User: The target is an ArnR1-like winged helix-turn-helix domain-containing protein from candidate division MSBL1, possibly just one domain of it.

Target sequence: MRRSKYEVVRDILALAGERSSLSKSKIKRKVGLNYTQVEKYISHLQDKGILLEGREGNPETKYKVSEKGRELKEKLDDVTDYL

Starting binder: SDDIEEEIKELLELLKELKKLLENGEDDSDEAEKEYKKLFQKIQATLDRLEPSGGHPELIKRLRKIKDALKDIKNFFKDFDGEEEREKAERRRN

The predicted pose of the binder on its target:
Amino acid sequence: MRRSKYEVVRDILALAGERSSLSKSKIKRKVGLNYTQVEKYISHLQDKGILLEGREGNPETKYKVSEKGRELKEKLDDVTDYL
Amino acid sequence: SDDIEEEIKELLELLKELKKLLENGEDDSDEAEKEYKKLFQKIQATLDRLEPSGGHPELIKRLRKIKDALKDIKNFFKDFDGEEEREKAERRRN
Repeated sequence: MRRSKYEVVRDILALAGERSSLSKSKIKRKVGLNYTQVEKYISHLQDKGILLEGREGNPETKYKVSEKGRELKEKLDDVTDYL
Repeated sequence: SDDIEEEIKELLELLKELKKLLENGEDDSDEAEKEYKKLFQKIQATLDRLEPSGGHPELIKRLRKIKDALKDIKNFFKDFDGEEEREKAERRRN
């Protein structure tokens, strides 16, 4: 029943796709996180170079998945779908 | 050979045990660290046996991907809760 941190990150990265950018609002709503959780995951994903910020200081900050982030998504899929 | 199939079955069991710990929120537990070590060691041992044979190129490629994925995933989450715990402790002291 509980979602692991692996599954939450995989869900966040799945929202991005090649065509779309992400806002905190979209991640919160679509992944089902509270505000504190969204901030924690976004900050960590940025620290690791997985999400890139489009423009700092924008009230509706948009995030894009880096090439490293697309690779992480594939790796998460490999681990969780191996079974 | 049958030995390789047995090793793959053991790898899948180790992945299942690790997955169970992660789903229970035990990412930072001693048990999870032990399961990571077992899995890394098993994958490396399997790769060491397969590379000389040359007969399993797709399996070798997949095992390398899984090993790299587990390494990156473990590193990605290593400080995820630890940073939060440290910040909470600092606030309580202040």

Reply: All structures and effects described here are predicted, and none rests on measured binding.

User: What does F80L do? The binder's Phe80, in helix 3, lies against the target's Lys5, Lys40, Tyr41 and His44.

Reply: It is predicted to destabilize the complex relative to the start, which remains the running best. Leucine reaches the same residues, but probably covers them less well than a flat aromatic ring.

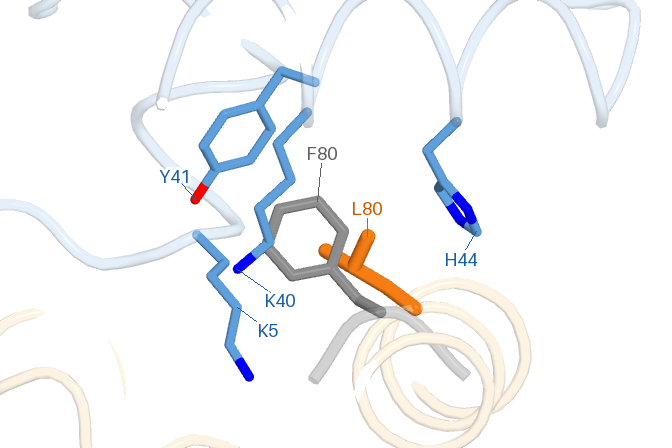
F80L beside target Lys5, Lys40, Tyr41 and His44, with the old side chain gray, the new one orange and the target's residues blue. Each close-up shows one of several predicted models, with close polar atoms joined by dashes; the text counts only contacts that most of the models share.

User: And N24Y, where Asn24 in helix 1 only grazes the target's Arg2?

Reply: Predicted stability is essentially unchanged, so the start stays. Tyrosine also just brushes Arg2, suggesting this position contributes little.

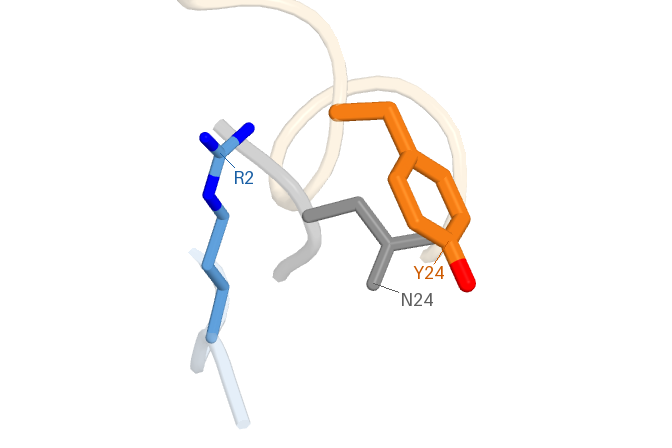
N24Y near target Arg2, with the old binder laid onto the new pose.

User: Leu22 in helix 1 rests on the target's Tyr6. What about L22M?

Reply: The prediction hardly moves, and the mutation is not kept. Methionine still meets Tyr6, apparently an adequate hydrophobic substitute.

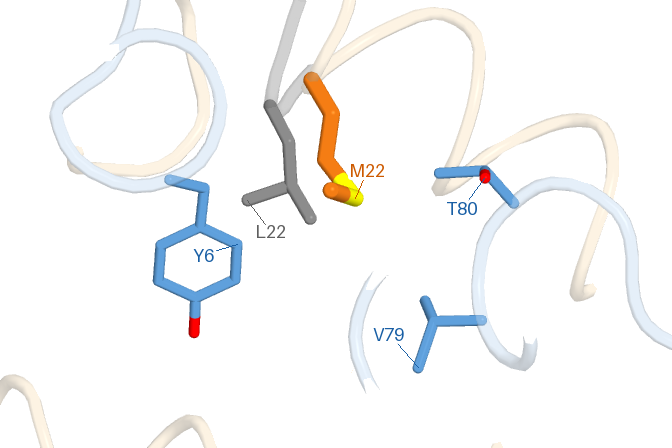
L22M with target Tyr6, Val79 and Thr80, the old binder overlaid on the new pose.

User: How does A69L fare? Ala69 in helix 3 sits against the target's Lys75.

Reply: This variant is predicted to destabilize the complex. No reliable binding arrangement emerges, so the cause is uncertain, but leucine may be too large where the helices approach closely.

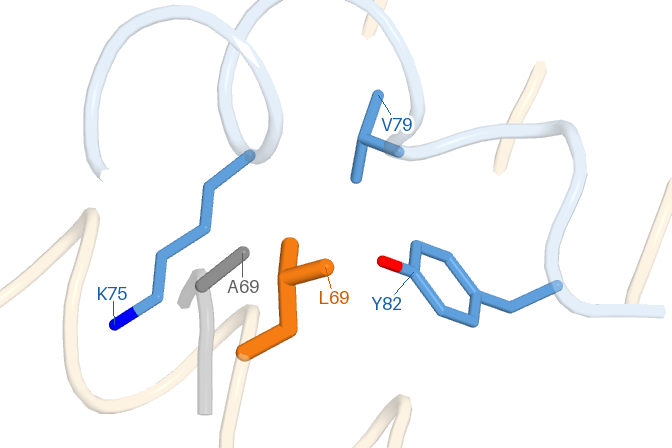
A69L with target Lys75, Val79 and Tyr82.

User: Ile73 in helix 3 nestles among the target's Tyr6, Lys75, Leu76 and Val79. What happens with I73F?

Reply: Destabilization is predicted here too. The binder cannot be placed with confidence; perhaps the ring overfills the hollow.

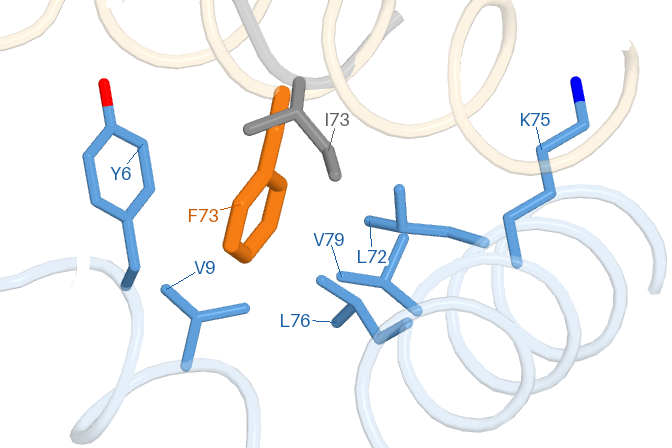
I73F among target Tyr6, Val9, Leu72, Lys75, Leu76 and Val79.

User: And I73L, in that same hollow?

Reply: It is predicted to stabilize the complex and becomes the running best. Leucine touches Tyr6 and Leu76, while binder Leu18 gains target Leu83 and binder Lys74 forms a backbone hydrogen bond with Tyr6. The volume is unchanged, so branching farther from the backbone probably fits better.

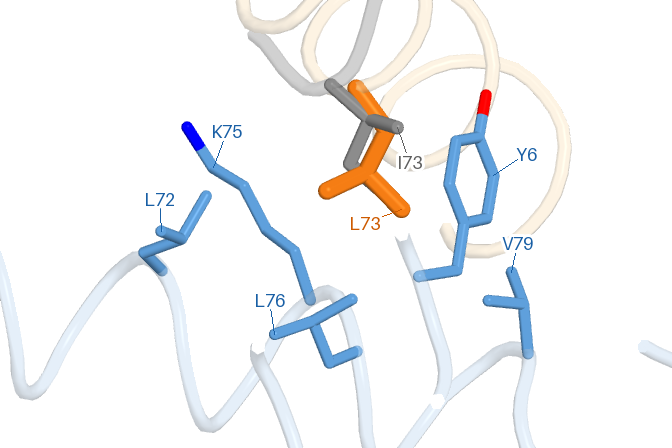
I73L among target Tyr6, Leu72, Lys75, Leu76 and Val79.

User: What about L22I+A69E+L70M? The original residues touch the target's Tyr6, Lys75 and Val79, respectively.

Reply: Together they are predicted to destabilize the complex and are dropped. Ile22 loses Tyr6, Met70 only skims Val79, and Glu69 keeps Lys75 but meets the target's negative Asp78. Helix 1 also loses contacts with target Tyr82 and Leu83. Repulsion and looser packing could both matter.

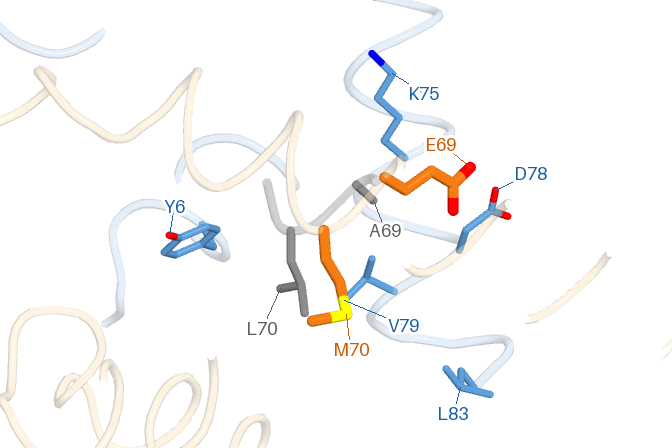
A69E and L70M with target Tyr6, Lys75, Asp78, Val79 and Leu83.

User: How about F80W, replacing the ring on the target's Lys5, Lys40, Tyr41 and His44?

Reply: Against the running best, it is predicted to destabilize the complex. Tryptophan trades Lys40 for Val9 and Leu45, while binder Leu18 and Lys19 lose target Leu83. Fitting the larger ring may disturb the far end of the interface.

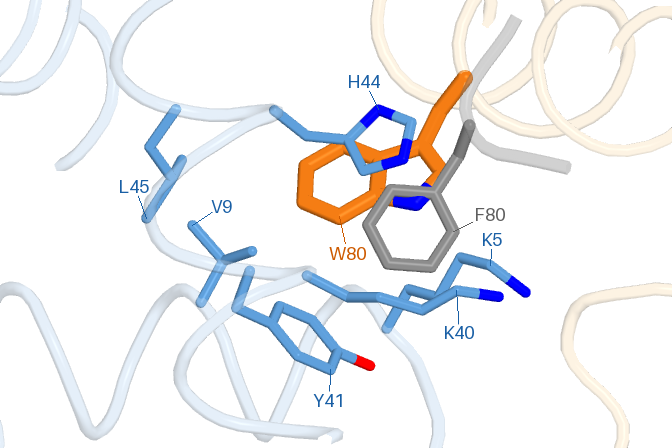
F80W with target Lys5, Val9, Lys40, Tyr41, His44 and Leu45.

User: The loop residue Asp27 touches the target's Lys5 and forms a salt bridge with it. What does D27Q do?

Reply: The mutation is predicted to stabilize the complex, and joins I73L in the running best. Glutamine stays against Lys5 without the salt bridge, and binder Leu73 now reaches target Lys75 and Val79. An exposed charge pair may be worth less than that fuller packing.

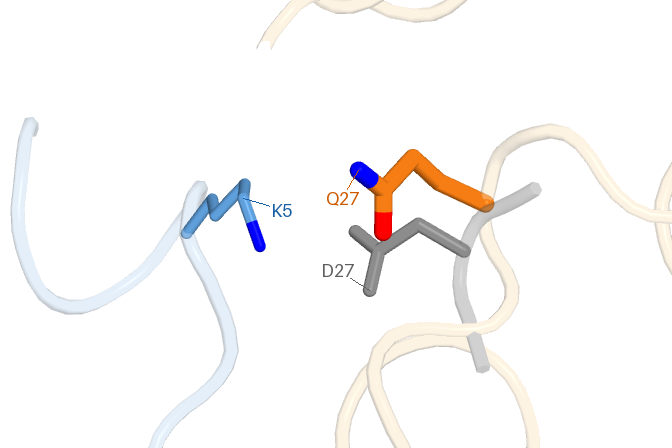
D27Q beside target Lys5.

User: What of L22I+E23A+F76Y? Leu22 now touches target Tyr6 and Leu83, Glu23 lies near the like-charged Glu7, and Phe76 contacts His44, Leu45, Lys48, Ile50 and Leu72.

Reply: The combination is predicted to destabilize the complex. Ile22 keeps its partners, Ala23 makes only glancing contact, and Tyr76 loses His44 and Leu45. The added hydroxyl may suit this largely hydrophobic pocket poorly, though its effect is not isolated.

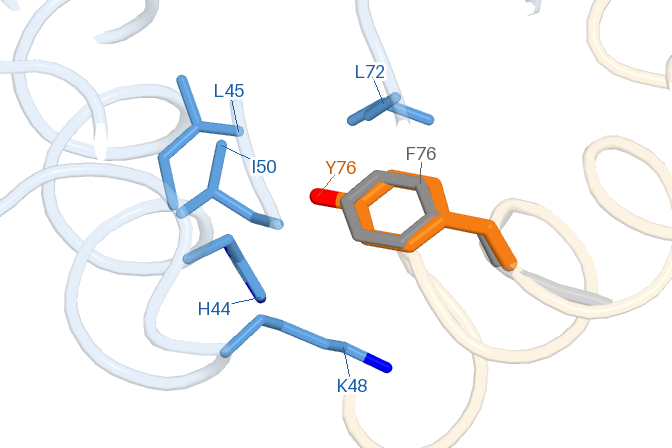
F76Y with target His44, Leu45, Lys48, Ile50 and Leu72.

User: Lys19 in helix 1 leans on the target's Leu83. How does K19R compare?

Reply: A less stable complex is predicted. Arginine keeps Leu83, but binder Leu73 loses target Val79 and binder Lys74 loses its bond to Tyr6. The broader tip may nudge the binder out of place.

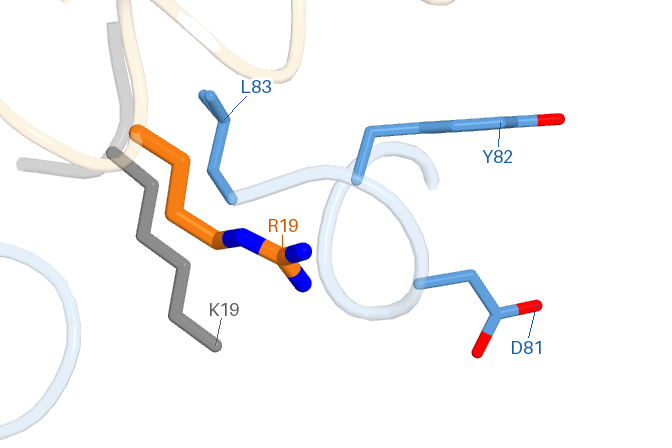
K19R near target Asp81, Tyr82 and Leu83.

User: And Y36F? Tyr36 in helix 2 hydrogen-bonds to the target's Tyr6.

Reply: It is predicted to destabilize the complex greatly. The ring still touches Tyr6, but the hydrogen bond is gone, and binder Leu18, Lys19 and Leu22 all lose target Leu83. The hydroxyl may help position the binder here.

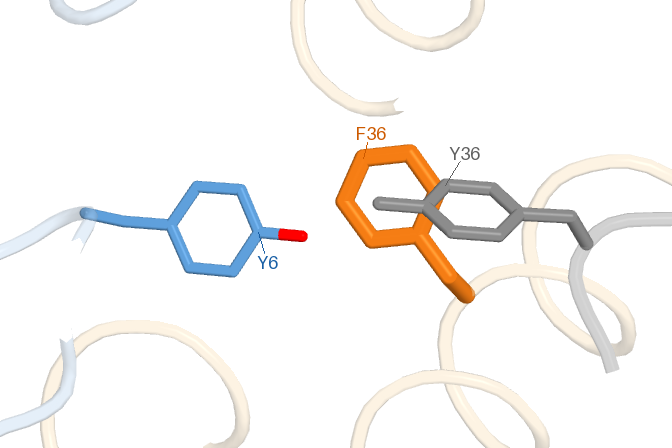
Y36F beside target Tyr6.

User: What happens with L12T+L15M+Q27P? Both leucines, in helix 1, rest on target Tyr82, and Gln27 on Lys5.

Reply: Predicted stability falls sharply. The binder shifts: Thr12 scarcely reaches target Leu83, Met15 moves to Val79, and Pro27 has no lasting partner. Lost hydrophobic cover on Tyr82 and Leu83 is a plausible cause, but no single mutation can be blamed.

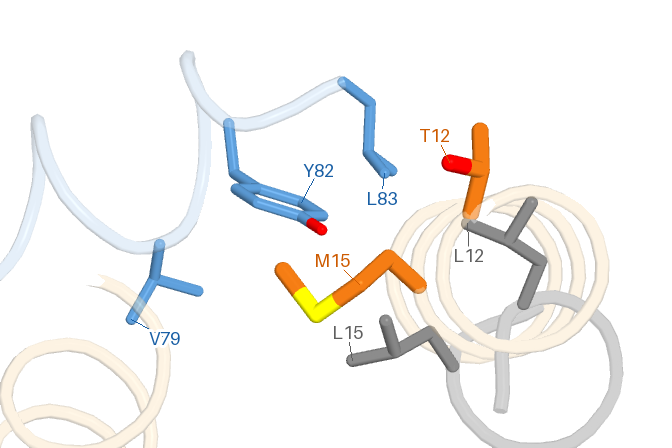
L15M and L12T with target Val79, Tyr82 and Leu83.

User: Lys74 in helix 3 has that backbone hydrogen bond with the target's Tyr6. What about K74E?

Reply: This variant is predicted to destabilize the complex severely. It yields no trustworthy pose, and a backbone bond does not explain why the side chain matters. Reversing the charge might upset the binder's own structure.

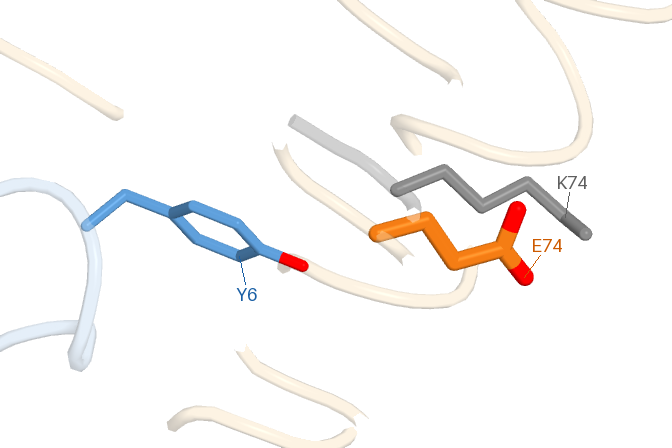
K74E near target Tyr6.

User: And L22F, where leucine touches the target's Tyr6 and Leu83?

Reply: A large destabilization is predicted. Phenylalanine keeps both and adds Ser4, but binder Lys74 loses its bond to Tyr6. Since methionine was tolerated earlier, rigid bulk may be the problem.

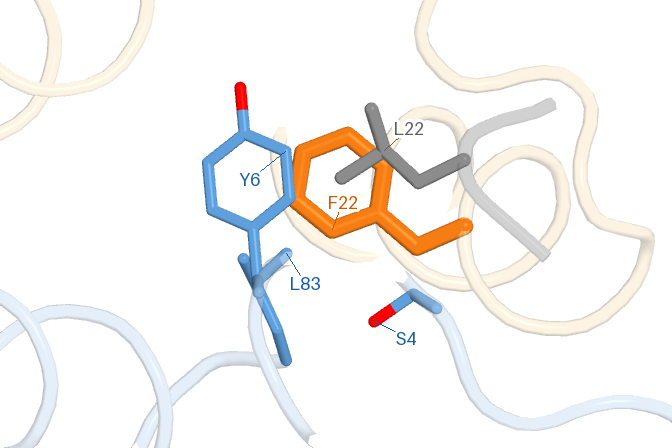
L22F with target Ser4, Tyr6 and Leu83.

User: What does D30P+E35R+F80W do? Asp30 and Glu35 in helix 2 have no steady target contact, and Phe80 still lies on target Lys5, Lys40, Tyr41 and His44.

Reply: The trio is predicted to stabilize the complex and is carried into the running best. Trp80 exchanges Lys40 for Val9, while Pro30 and Arg35 remain off the interface. The binder shifts, bringing its Leu15 onto target Leu83, Lys19 onto Val79, and Glu23 into a backbone hydrogen bond with Ser4. F80W alone was unfavorable before D27Q, so the gain may depend on context or come from the helix 2 mutations.

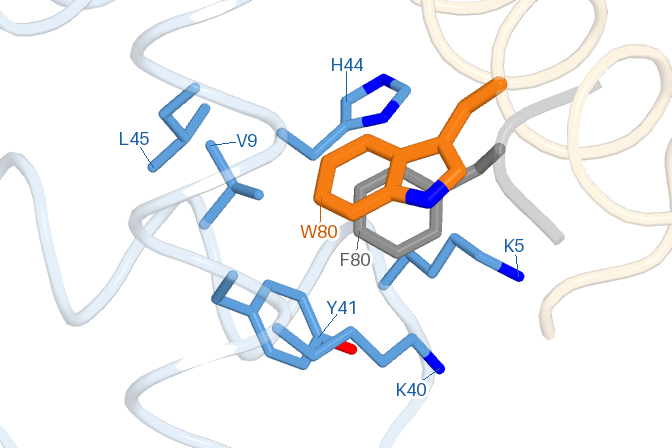
F80W with target Lys5, Val9, Lys40, Tyr41, His44 and Leu45.

User: How does D2P+K19L+I66V fare? Asp2 has no regular partner, Lys19 touches target Val79 and Leu83, and Ile66 in helix 3 touches Tyr82 and Leu83.

Reply: The set is predicted to destabilize the complex heavily. Pro2 stays clear, Leu19 swaps Leu83 for Tyr82, and both Val66 and binder Arg62 lose Tyr82, though binder Leu12 and Leu15 regain it. Shorter side chains may grip the target's end poorly, but their effects cannot be separated.

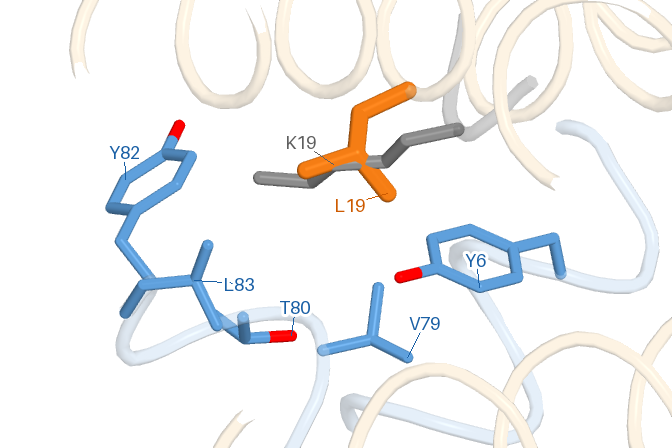
K19L with target Tyr6, Val79, Thr80, Tyr82 and Leu83.

User: Asp79 in helix 3 just brushes the target's Lys48. What about D79E?

Reply: It is predicted to destabilize the complex substantially. Glutamate forms a salt bridge with Lys48, but binder Leu15 and Lys19 lose target Leu83, and Lys19 also loses Val79. The new pairing may pull the binder away from better packing.

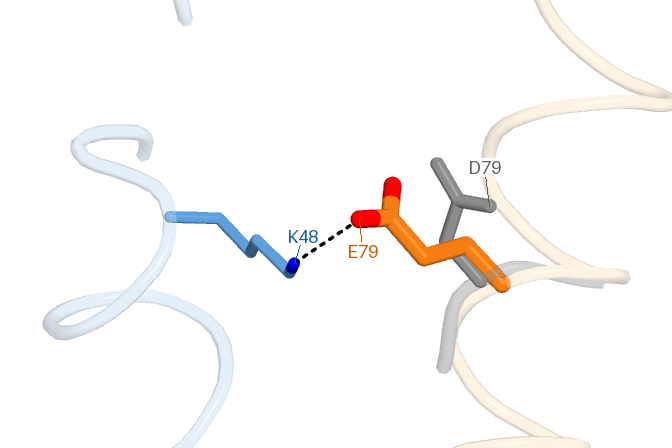
D79E beside target Lys48.

User: Which design is best overall, and what does this target want?

Reply: The best carries D27Q+D30P+E35R+I73L+F80W. It is predicted to form a far more stable complex than the start, with a confidently modelled interface.

Final binder: SDDIEEEIKELLELLKELKKLLENGEQDSPEAEKRYKKLFQKIQATLDRLEPSGGHPELIKRLRKIKDALKDLKNFFKDWDGEEEREKAERRRN

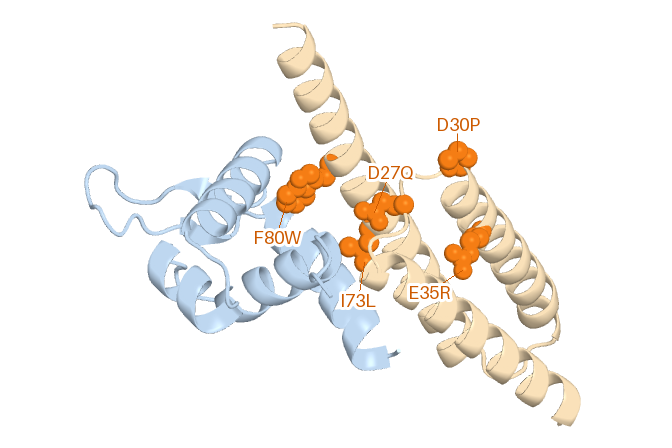
The final complex, with the target pale blue, the binder pale orange and side chains that differ from the start as orange spheres.

The predictions favor a hydrophobic face on helix 3: small Ala69 against target Lys75, Leu70 on Val79, Leu73 by Leu76, Phe76 by Ile50 and Leu72, and Phe77 on Tyr6 and Val9. Binder position 80 suits an aromatic ring against target Tyr41 and His44, with tryptophan favored only alongside other mutations.

Binder Leu15, Lys19, Arg62 and Ile66 cover the target's end, from Val79 to Leu83. Near target Tyr6, the predictions favor leucine or methionine at binder position 22 and keeping Tyr36 and Lys74. Binder Asp72, Asp81, Glu83 and Glu84 pair with the target's surrounding lysines, while position 27 does better with glutamine than aspartate.

The predictions argue against extra bulk at binder positions 22, 69 and 73, arginine at 19, removing the hydroxyl at 36, a negative charge at 74, and salt bridges gained at the expense of hydrophobic packing.